# A two-helix minibinder against a phage tail tube protein

The target is a bacteriophage tail tube protein. Its binding site consists mostly of strands, with a short stretch of helix and some loop residues, and mixes hydrophobic side chains with acidic ones.

Target sequence: MSQVTGRAWIRVDGQELRTLPGATLDPGGVTRKAVTGGGKVHGFQEEDRAPELDCKIARTKDLDIKWLGGLTNATVMFEEDIGEKHLLREAFTMETKLSQDGSVDLKMSAISCDKV

Starting binder, 67 residues: SKELKAELKQLAEEIKKNLPMYWKMKREAKEGKMSNAQLKAIKKLKKKLKRQIKERRELVKKIQKAN

This is the structural model for those sequences.
């Protein structure tokens, strides 16, 4: 039985973000897609992926959206409630969006991503 | 400004293209012996990515000021 994590803790340069449920981290790596036909596997294609952090952050009056949107060289810790930790180094913001529901959509990537 | 936003979109697309390429080159270098040419290419791409990431930030700032 695989578990789907419902809670993650995200720290950016040591500052914990108020994340809403559903934060995800794709740690990157190689995706191998089977090349199939006629019910058989003929081989595999490889696709390299950079890490992608995707989360929603509760908007409070003290949340600095410009700071979040301007990150170019941050250290980010992504911790799941099942105990896995990932450290993103030289992390940078790819996108921020302000939603009408009072949240901020944050998308980040990184030059380095390691399990710790 | 429409011109700044178009510039930002183009830069974001370049970063999204170059970033997976950098990760691929790192993996290939880790799995095999690296030549001096390969080491230079990885370093050059990383430097280009870091420059583009900073340029993106500056464009975002310019767009925010224009609005």
């Amino acid at each position: 039985m695989s578990q789907v994590t419902g809670r993650a803790w995200i720290r950016v340069d040591g500052q914990e973000l108020r994340t809403l449920p559903g934060a995800t981290l794709d740690p990157g790596g190689v995706t191998r897609k089977a090349v199939t036909g006629g019910g058989k596997v003929h081989g595999f294609q490889e696709e390299d992926r950079a890490p992608e952090l995707d989360c929603k952050i509760a908007r409070t009056k003290d949340l600095d959206i410009k700071w979040l949107g301007g990150l170019t060289n941050a250290t980010v810790m992504f911790e799941e409630d099942i105990g896995e930790k990932h450290l993103l180094r030289e992390a940078f913001t790819m996108e921020t969006k302000l939603s009408q529901d009072g949240s901020v959509d944050l998308k980040m990537s990184a030059i380095s991503c390691d399990k710790v | 400004s429409k011109e700044l936003k178009a510039e930002l979109k183009q830069l974001a697309e370049e970063i999204k293209k170059n970033l997976p390429m950098y990760w691929k080159m790192k993996r290939e270098a880790k799995e095999g012996k690296m030549s001096n040419a390969q080491l230079k290419a990885i370093k050059k791409l990383k430097k280009k990515l870091k420059r583009q990431i900073k340029e993106r930030r500056e464009l975002v700032k310019k767009i925010q000021k224009a609005n």

All structures and changes in binding described here come from computation, not measurement.

At the start, binder Ile15, Leu19, Tyr22 and Ile53 cover a hydrophobic patch around target Phe92 and Ile111. Binder Arg27 pairs with target Glu46 and Asp48, and binder Lys46 and Lys50 with target Glu90. Each mutant is made from the incumbent, the best binder so far, and compared with it.

## The hydrophobic patch and its borders

Scoring Trp23Glu predicts much poorer binding. The tryptophan lies against target Ala50, Pro51 and Ile111 through Cys113, and hydrogen-bonds to the backbone of Ala110. The mutant cannot be placed reliably on the target. A carboxylate plausibly suits neither this largely nonpolar surface nor the nearby target Asp48.

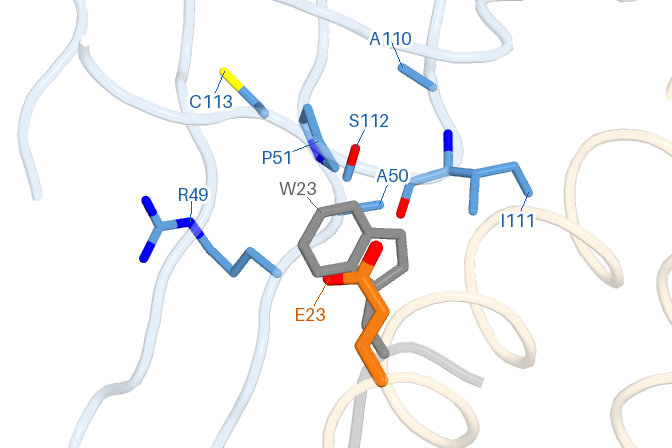
Trp23Glu, with the old side chain in gray, the new one in orange, and target residues including Ala50, Pro51 and Ile111 in blue. Throughout, dashed lines are the polar contacts of just the one model drawn; the description keeps to bonds found in a majority of the models.

The mutant combining Lys24Thr, Ile53Leu, Arg56Leu and Gln64Ile shows far poorer predicted binding, and its pose is uncertain. In the incumbent, Arg56 hydrogen-bonds to the backbone of target Gly69, Thr93 and Met94, which a leucine side chain cannot do. That loss is a likely cause, although binder Ile53 also rests on target Thr72 and Phe92, and binder Lys24 on target Asp48.

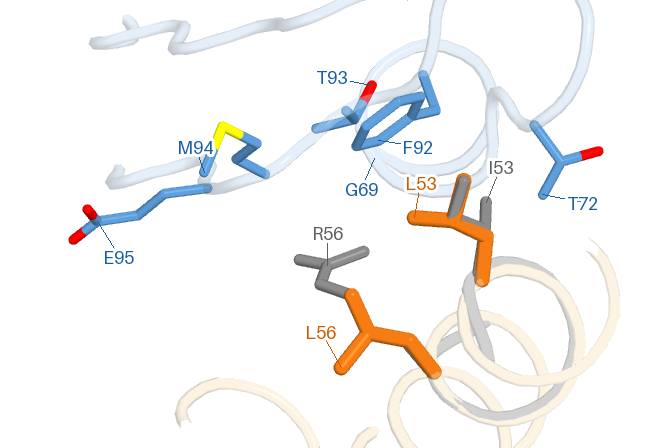
Arg56Leu and Ile53Leu, overlaid on the incumbent's pose near target Gly69, Thr72, Phe92 and Met94.

In terms of predicted binding, Leu19Asn with Pro20Tyr, Arg57Gln and Gln64Asp is a step backward. New contacts do form: Asn19 hydrogen-bonds to target Ser109, Tyr20 leans on target Asp48, Gln57 bonds to the backbone of target Gly70, and Asp64 pairs with target Lys66. Losing the hydrophobic contact of Leu19 with target Ala50 and Phe92 may outweigh them all.

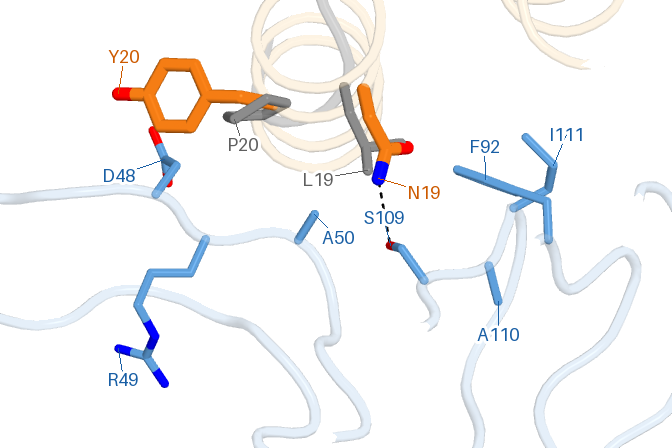
Leu19Asn and Pro20Tyr beside target Asp48, Ala50, Phe92 and Ser109.

## Helix 1 beside target Met94

The Ala12Gln mutant gains predicted affinity and becomes the incumbent. Alanine makes no lasting contact, whereas the longer glutamine just reaches target Met94. Elsewhere, binder Lys46 settles against target Ile111, and binder Arg56 against target Thr93. Such light direct contact explains the gain only in part.

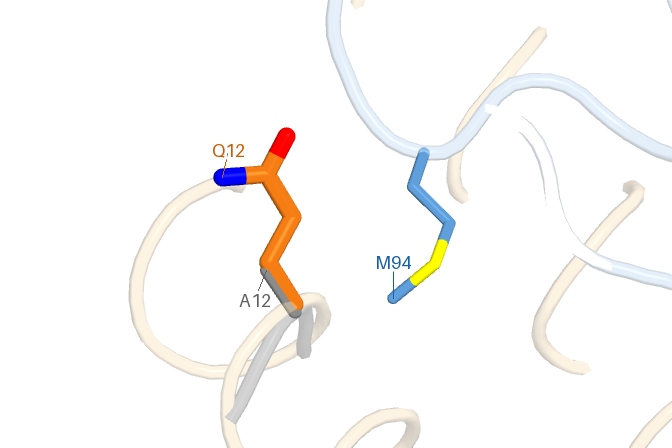
Ala12Gln beside target Met94.

The Lys16Met mutant is expected to bind less tightly than the incumbent. Both side chains rest on target Met94, and the mutant even adds packing from binder Ile15 to target Phe92 and from binder Arg56 to target Met94. The contacts do not explain this loss.

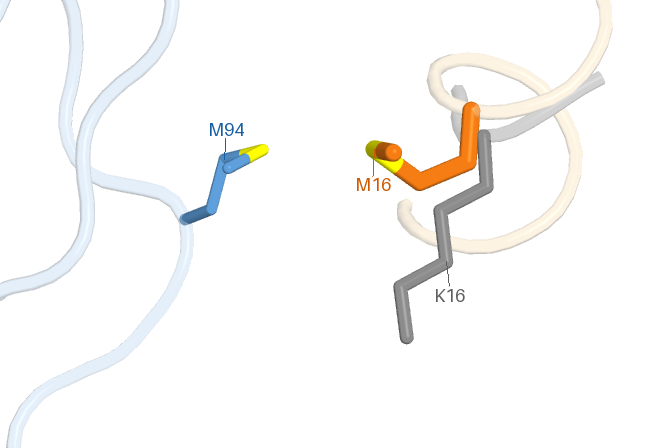
Lys16Met beside target Met94.

## The acidic edges and the surface around target Thr72

Scoring Ile15Met, Arg27Ala, Lys54Ala and Arg57Phe together predicts much poorer binding. Alanine gives up the salt bridge from Arg27 to target Asp48 and only grazes target Val30. Phe57 still covers target Gly70 and Thr72 but lacks arginine's hydrogen bond to the latter, and binder Arg56 loses its bond to target Gly69. Binder positions 15 and 54 have little contact either way, so the lost polar interactions are the likelier cause.

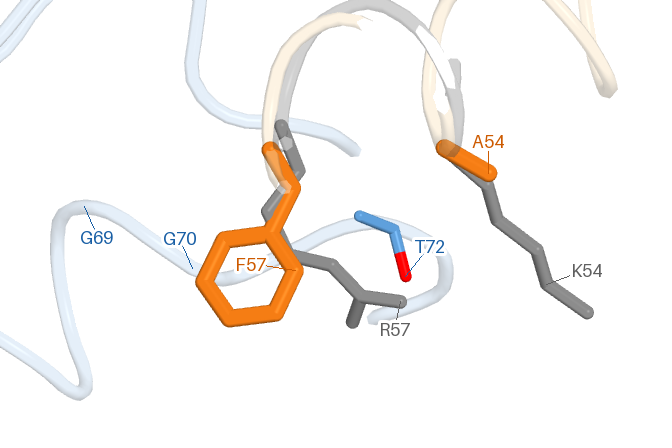
Arg57Phe and Lys54Ala near target Gly69, Gly70 and Thr72.

The mutant carrying Ile15Arg, Trp23Arg, Arg27Val and Arg56Trp shows far poorer computed binding. No dependable pose emerges. It removes the side chains that pair with target Asp48 and bond to the backbone around target Thr93, while bringing charge toward target Phe92 and Ala50. Any of these changes could be responsible.

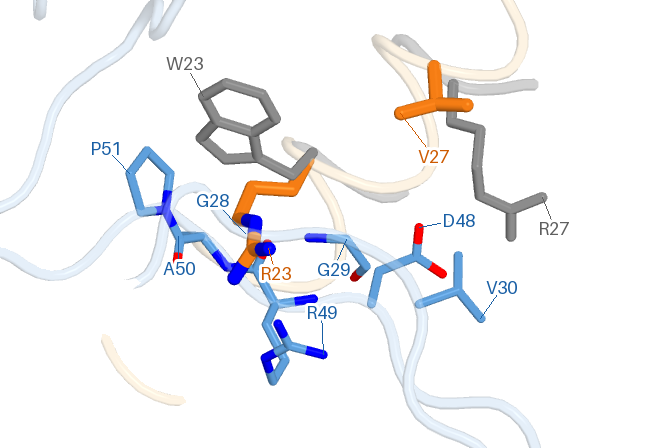
Trp23Arg and Arg27Val, overlaid on the incumbent's pose near target Val30, Asp48 and Ala50.

In terms of predicted binding, Lys16Met with Trp23Val, Lys50Arg and Lys54Met is an improvement, and all four are carried forward. Met16 spans target Met94 and Ser109, Met54 lies against target Thr72, which lysine only brushes, and Arg50 keeps the salt bridge to target Glu90. Binder Gln12 now hydrogen-bonds to the backbone of target Met94, while binder Lys46 loses its hold on target Glu90 and Ile111.

Val23 makes only glancing contact, so the tryptophan's broad footprint is dispensable in this setting. Note also that Lys16Met is unfavorable alone: its companions either change its effect or outweigh it.

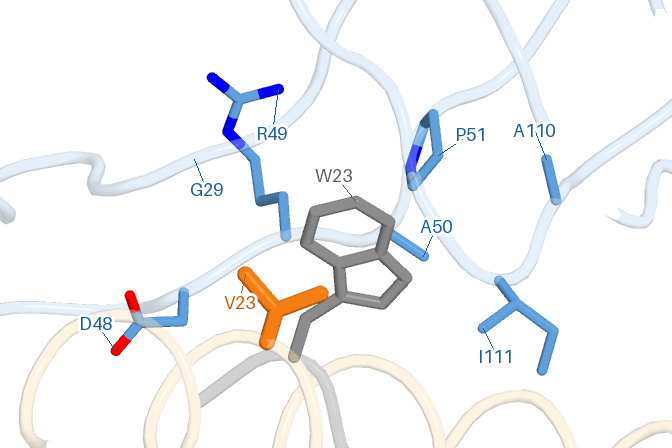
Trp23Val near target Gly29, Asp48, Ala50 and Ile111.

The mutant with Ile15Tyr, Arg27Leu, Ile53Tyr and Val60Thr loses a great deal of predicted affinity. Both isoleucines sit on target Phe92 in the incumbent, where tyrosines may be too bulky, and leucine cannot pair with target Glu46 and Asp48 as Arg27 does. The mutant has no trustworthy pose against which to check either explanation.

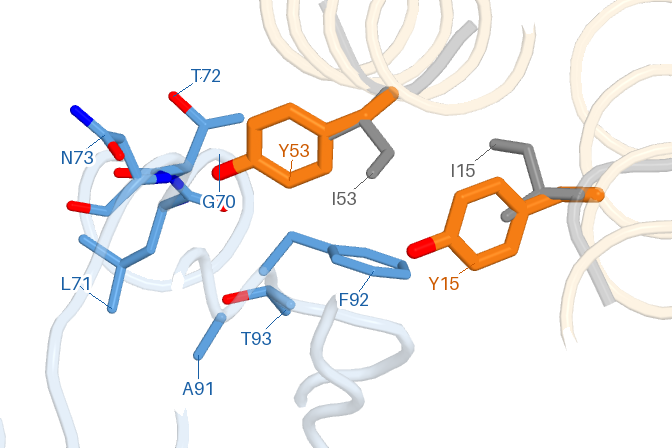
Ile53Tyr and Ile15Tyr, overlaid on the incumbent's pose near target Thr72 and Phe92.

The mutant with Gln10Arg, Pro20Thr, Lys46Arg and Arg57Lys is expected to bind more tightly, and becomes the incumbent. Thr20 contacts target Asp48 where proline contacts target Ala50, and Arg46 firms up a marginal contact with target Ile111. Lys57 stays on target Gly70 and Thr72 without arginine's hydrogen bond, and Arg10 has no stable partner. Better packing or extra positive charge near an acidic site may help, but no substitution can be singled out.

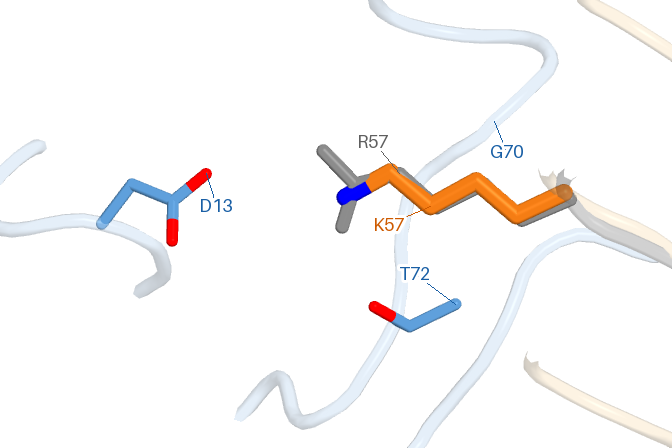
Arg57Lys with target Asp13, Gly70 and Thr72.

## Around target Ile111 and the exposed backbone

Scoring Tyr22Asn, Val23Gln, Arg50Glu and Gln64Asn together predicts much poorer binding. Glu50 puts a negative charge beside target Glu90, probably turning attraction into repulsion. Asn22 nearly loses target Ile111, and Asn64 lets go of target Lys66. A new hydrogen bond from Gln23 to the backbone of target Ile111 evidently does not compensate.

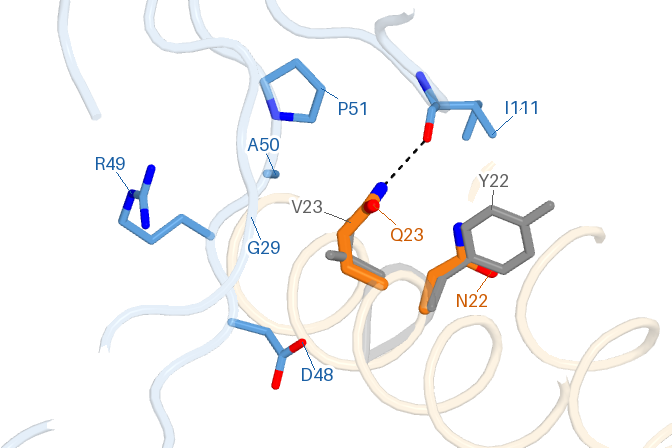
Val23Gln and Tyr22Asn near target Asp48, Ala50 and Ile111.

The mutant with Val23Ile, Lys24Arg, Arg27Gln and Arg56Lys shows far poorer predicted binding, and its placement is unresolved. Glutamine lacks the charge that Arg27 offers target Glu46 and Asp48. Lysine keeps the charge of Arg56, but may be unable to bridge the backbone of target Gly69 and Thr93 as the broad guanidinium group does.

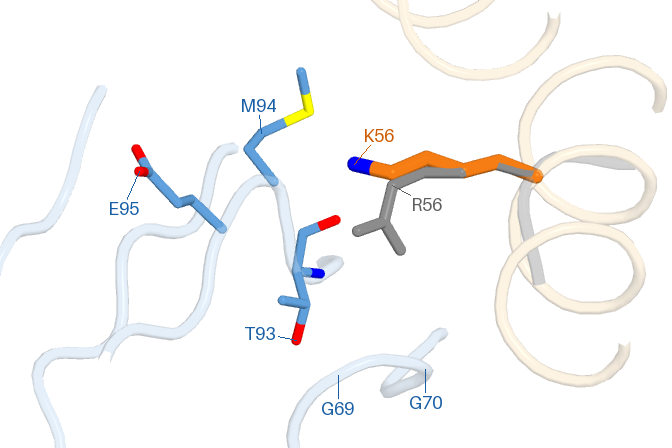
Arg56Lys, overlaid on the incumbent's pose near target Gly69, Thr93 and Met94.

In terms of computed binding, Gln12Asn is a step backward. Asparagine still touches target Met94 but loses the hydrogen bond to its backbone, and binder Ile53 slips off target Ile111. The amide is the same and the chain is one methylene shorter, so reach appears to matter.

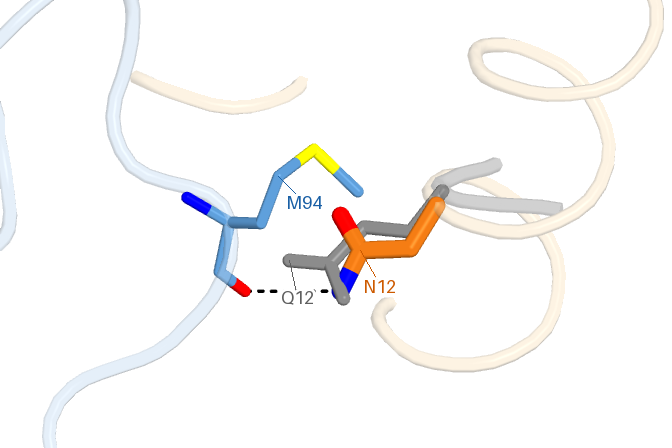
Gln12Asn beside target Met94.

The mutant with Gln12Leu, Tyr22Phe, Val23Thr and Gln64Asn loses predicted affinity. Leu12 and Phe22 preserve packing on target Met94 and Ile111 respectively, and Thr23, like valine, hardly meets the target. However, the hydrogen bonds from both glutamines to the backbone of target Met94 and Lys66 disappear, which may account for the decline.

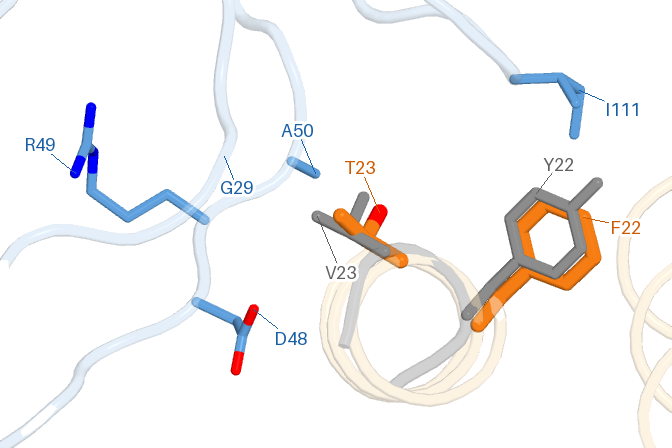
Val23Thr and Tyr22Phe near target Arg49, Ala50 and Ile111.

## Helix 2 along target Lys66 to Thr72

The Gln64Met mutant is expected to bind far less tightly than the incumbent. Methionine lies against target Lys66 as glutamine does, but cannot reproduce its hydrogen bond to the backbone. Binder Met16 also loses contact with target Ser109. Because the substitution stands alone, it suggests that a well-placed amide matters more here than packing.

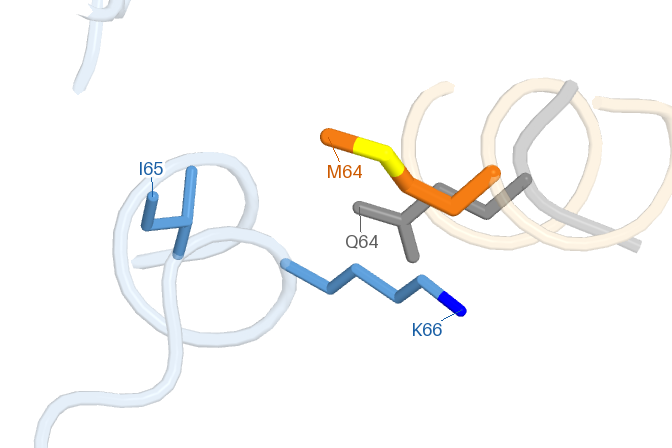
Gln64Met beside target Ile65 and Lys66.

Scoring Tyr22Val, Arg27Lys, Arg46Leu and Lys57Arg together predicts much poorer binding, with no reliable pose. Arg57 is present in earlier incumbents, so suspicion falls on the other substitutions. Valine and leucine may not reach target Ile111 as Tyr22 and Arg46 do, and lysine may not span target Glu46 and Asp48 as Arg27 does.

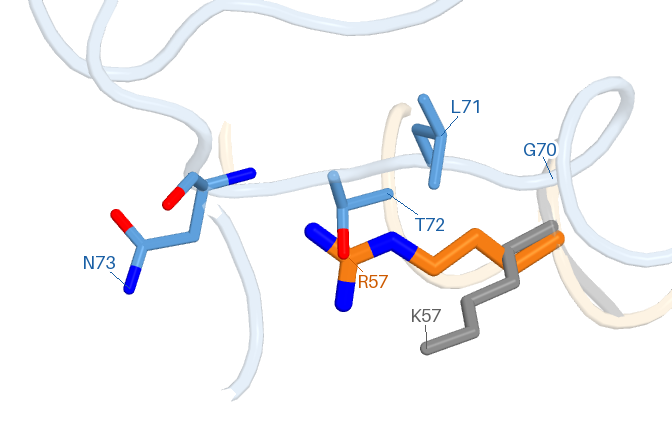
Lys57Arg, overlaid on the incumbent's pose near target Gly70, Thr72 and Asn73.

## The whole interface

The best design carries Gln10Arg, Ala12Gln, Lys16Met, Pro20Thr, Trp23Val, Lys46Arg, Lys50Arg, Lys54Met and Arg57Lys. It is predicted to bind far better than the start, through a confidently modelled interface.

Final binder: SKELKAELKRLQEEIMKNLTMYVKMKREAKEGKMSNAQLKAIKKLRKKLRRQIMERKELVKKIQKAN

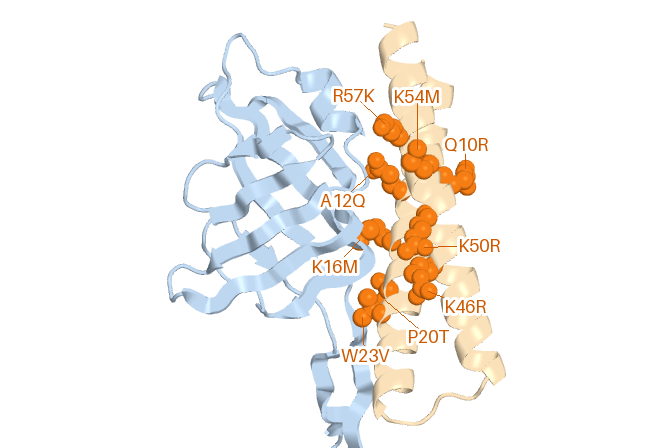
The final complex, with the target in pale blue, the binder in pale orange, and side chains that differ from the start as orange spheres.

The predictions favor a hydrophobic center, with binder Ile15, Leu19, Tyr22 and Ile53 over target Phe92 and Ile111. Around it they favor positive side chains: Arg27 for target Glu46 and Asp48, and arginine or lysine at binder position 50 for target Glu90. Both preferences rest on combined substitutions, so individual contributions remain uncertain.

They also favor long polar side chains that reach the target's backbone: Gln12 to target Met94, Gln64 to target Lys66, and Arg56 to target Gly69 and Thr93. The glutamines have the most direct support, from single substitutions.

The predictions argue against acidic residues at binder positions 23 and 50, against polar or bulkier replacements in the center, and against shortening either glutamine or removing its amide. Arg27 and Arg56 are best kept too, since every mutant that replaces either, even with lysine, is predicted to bind far more weakly.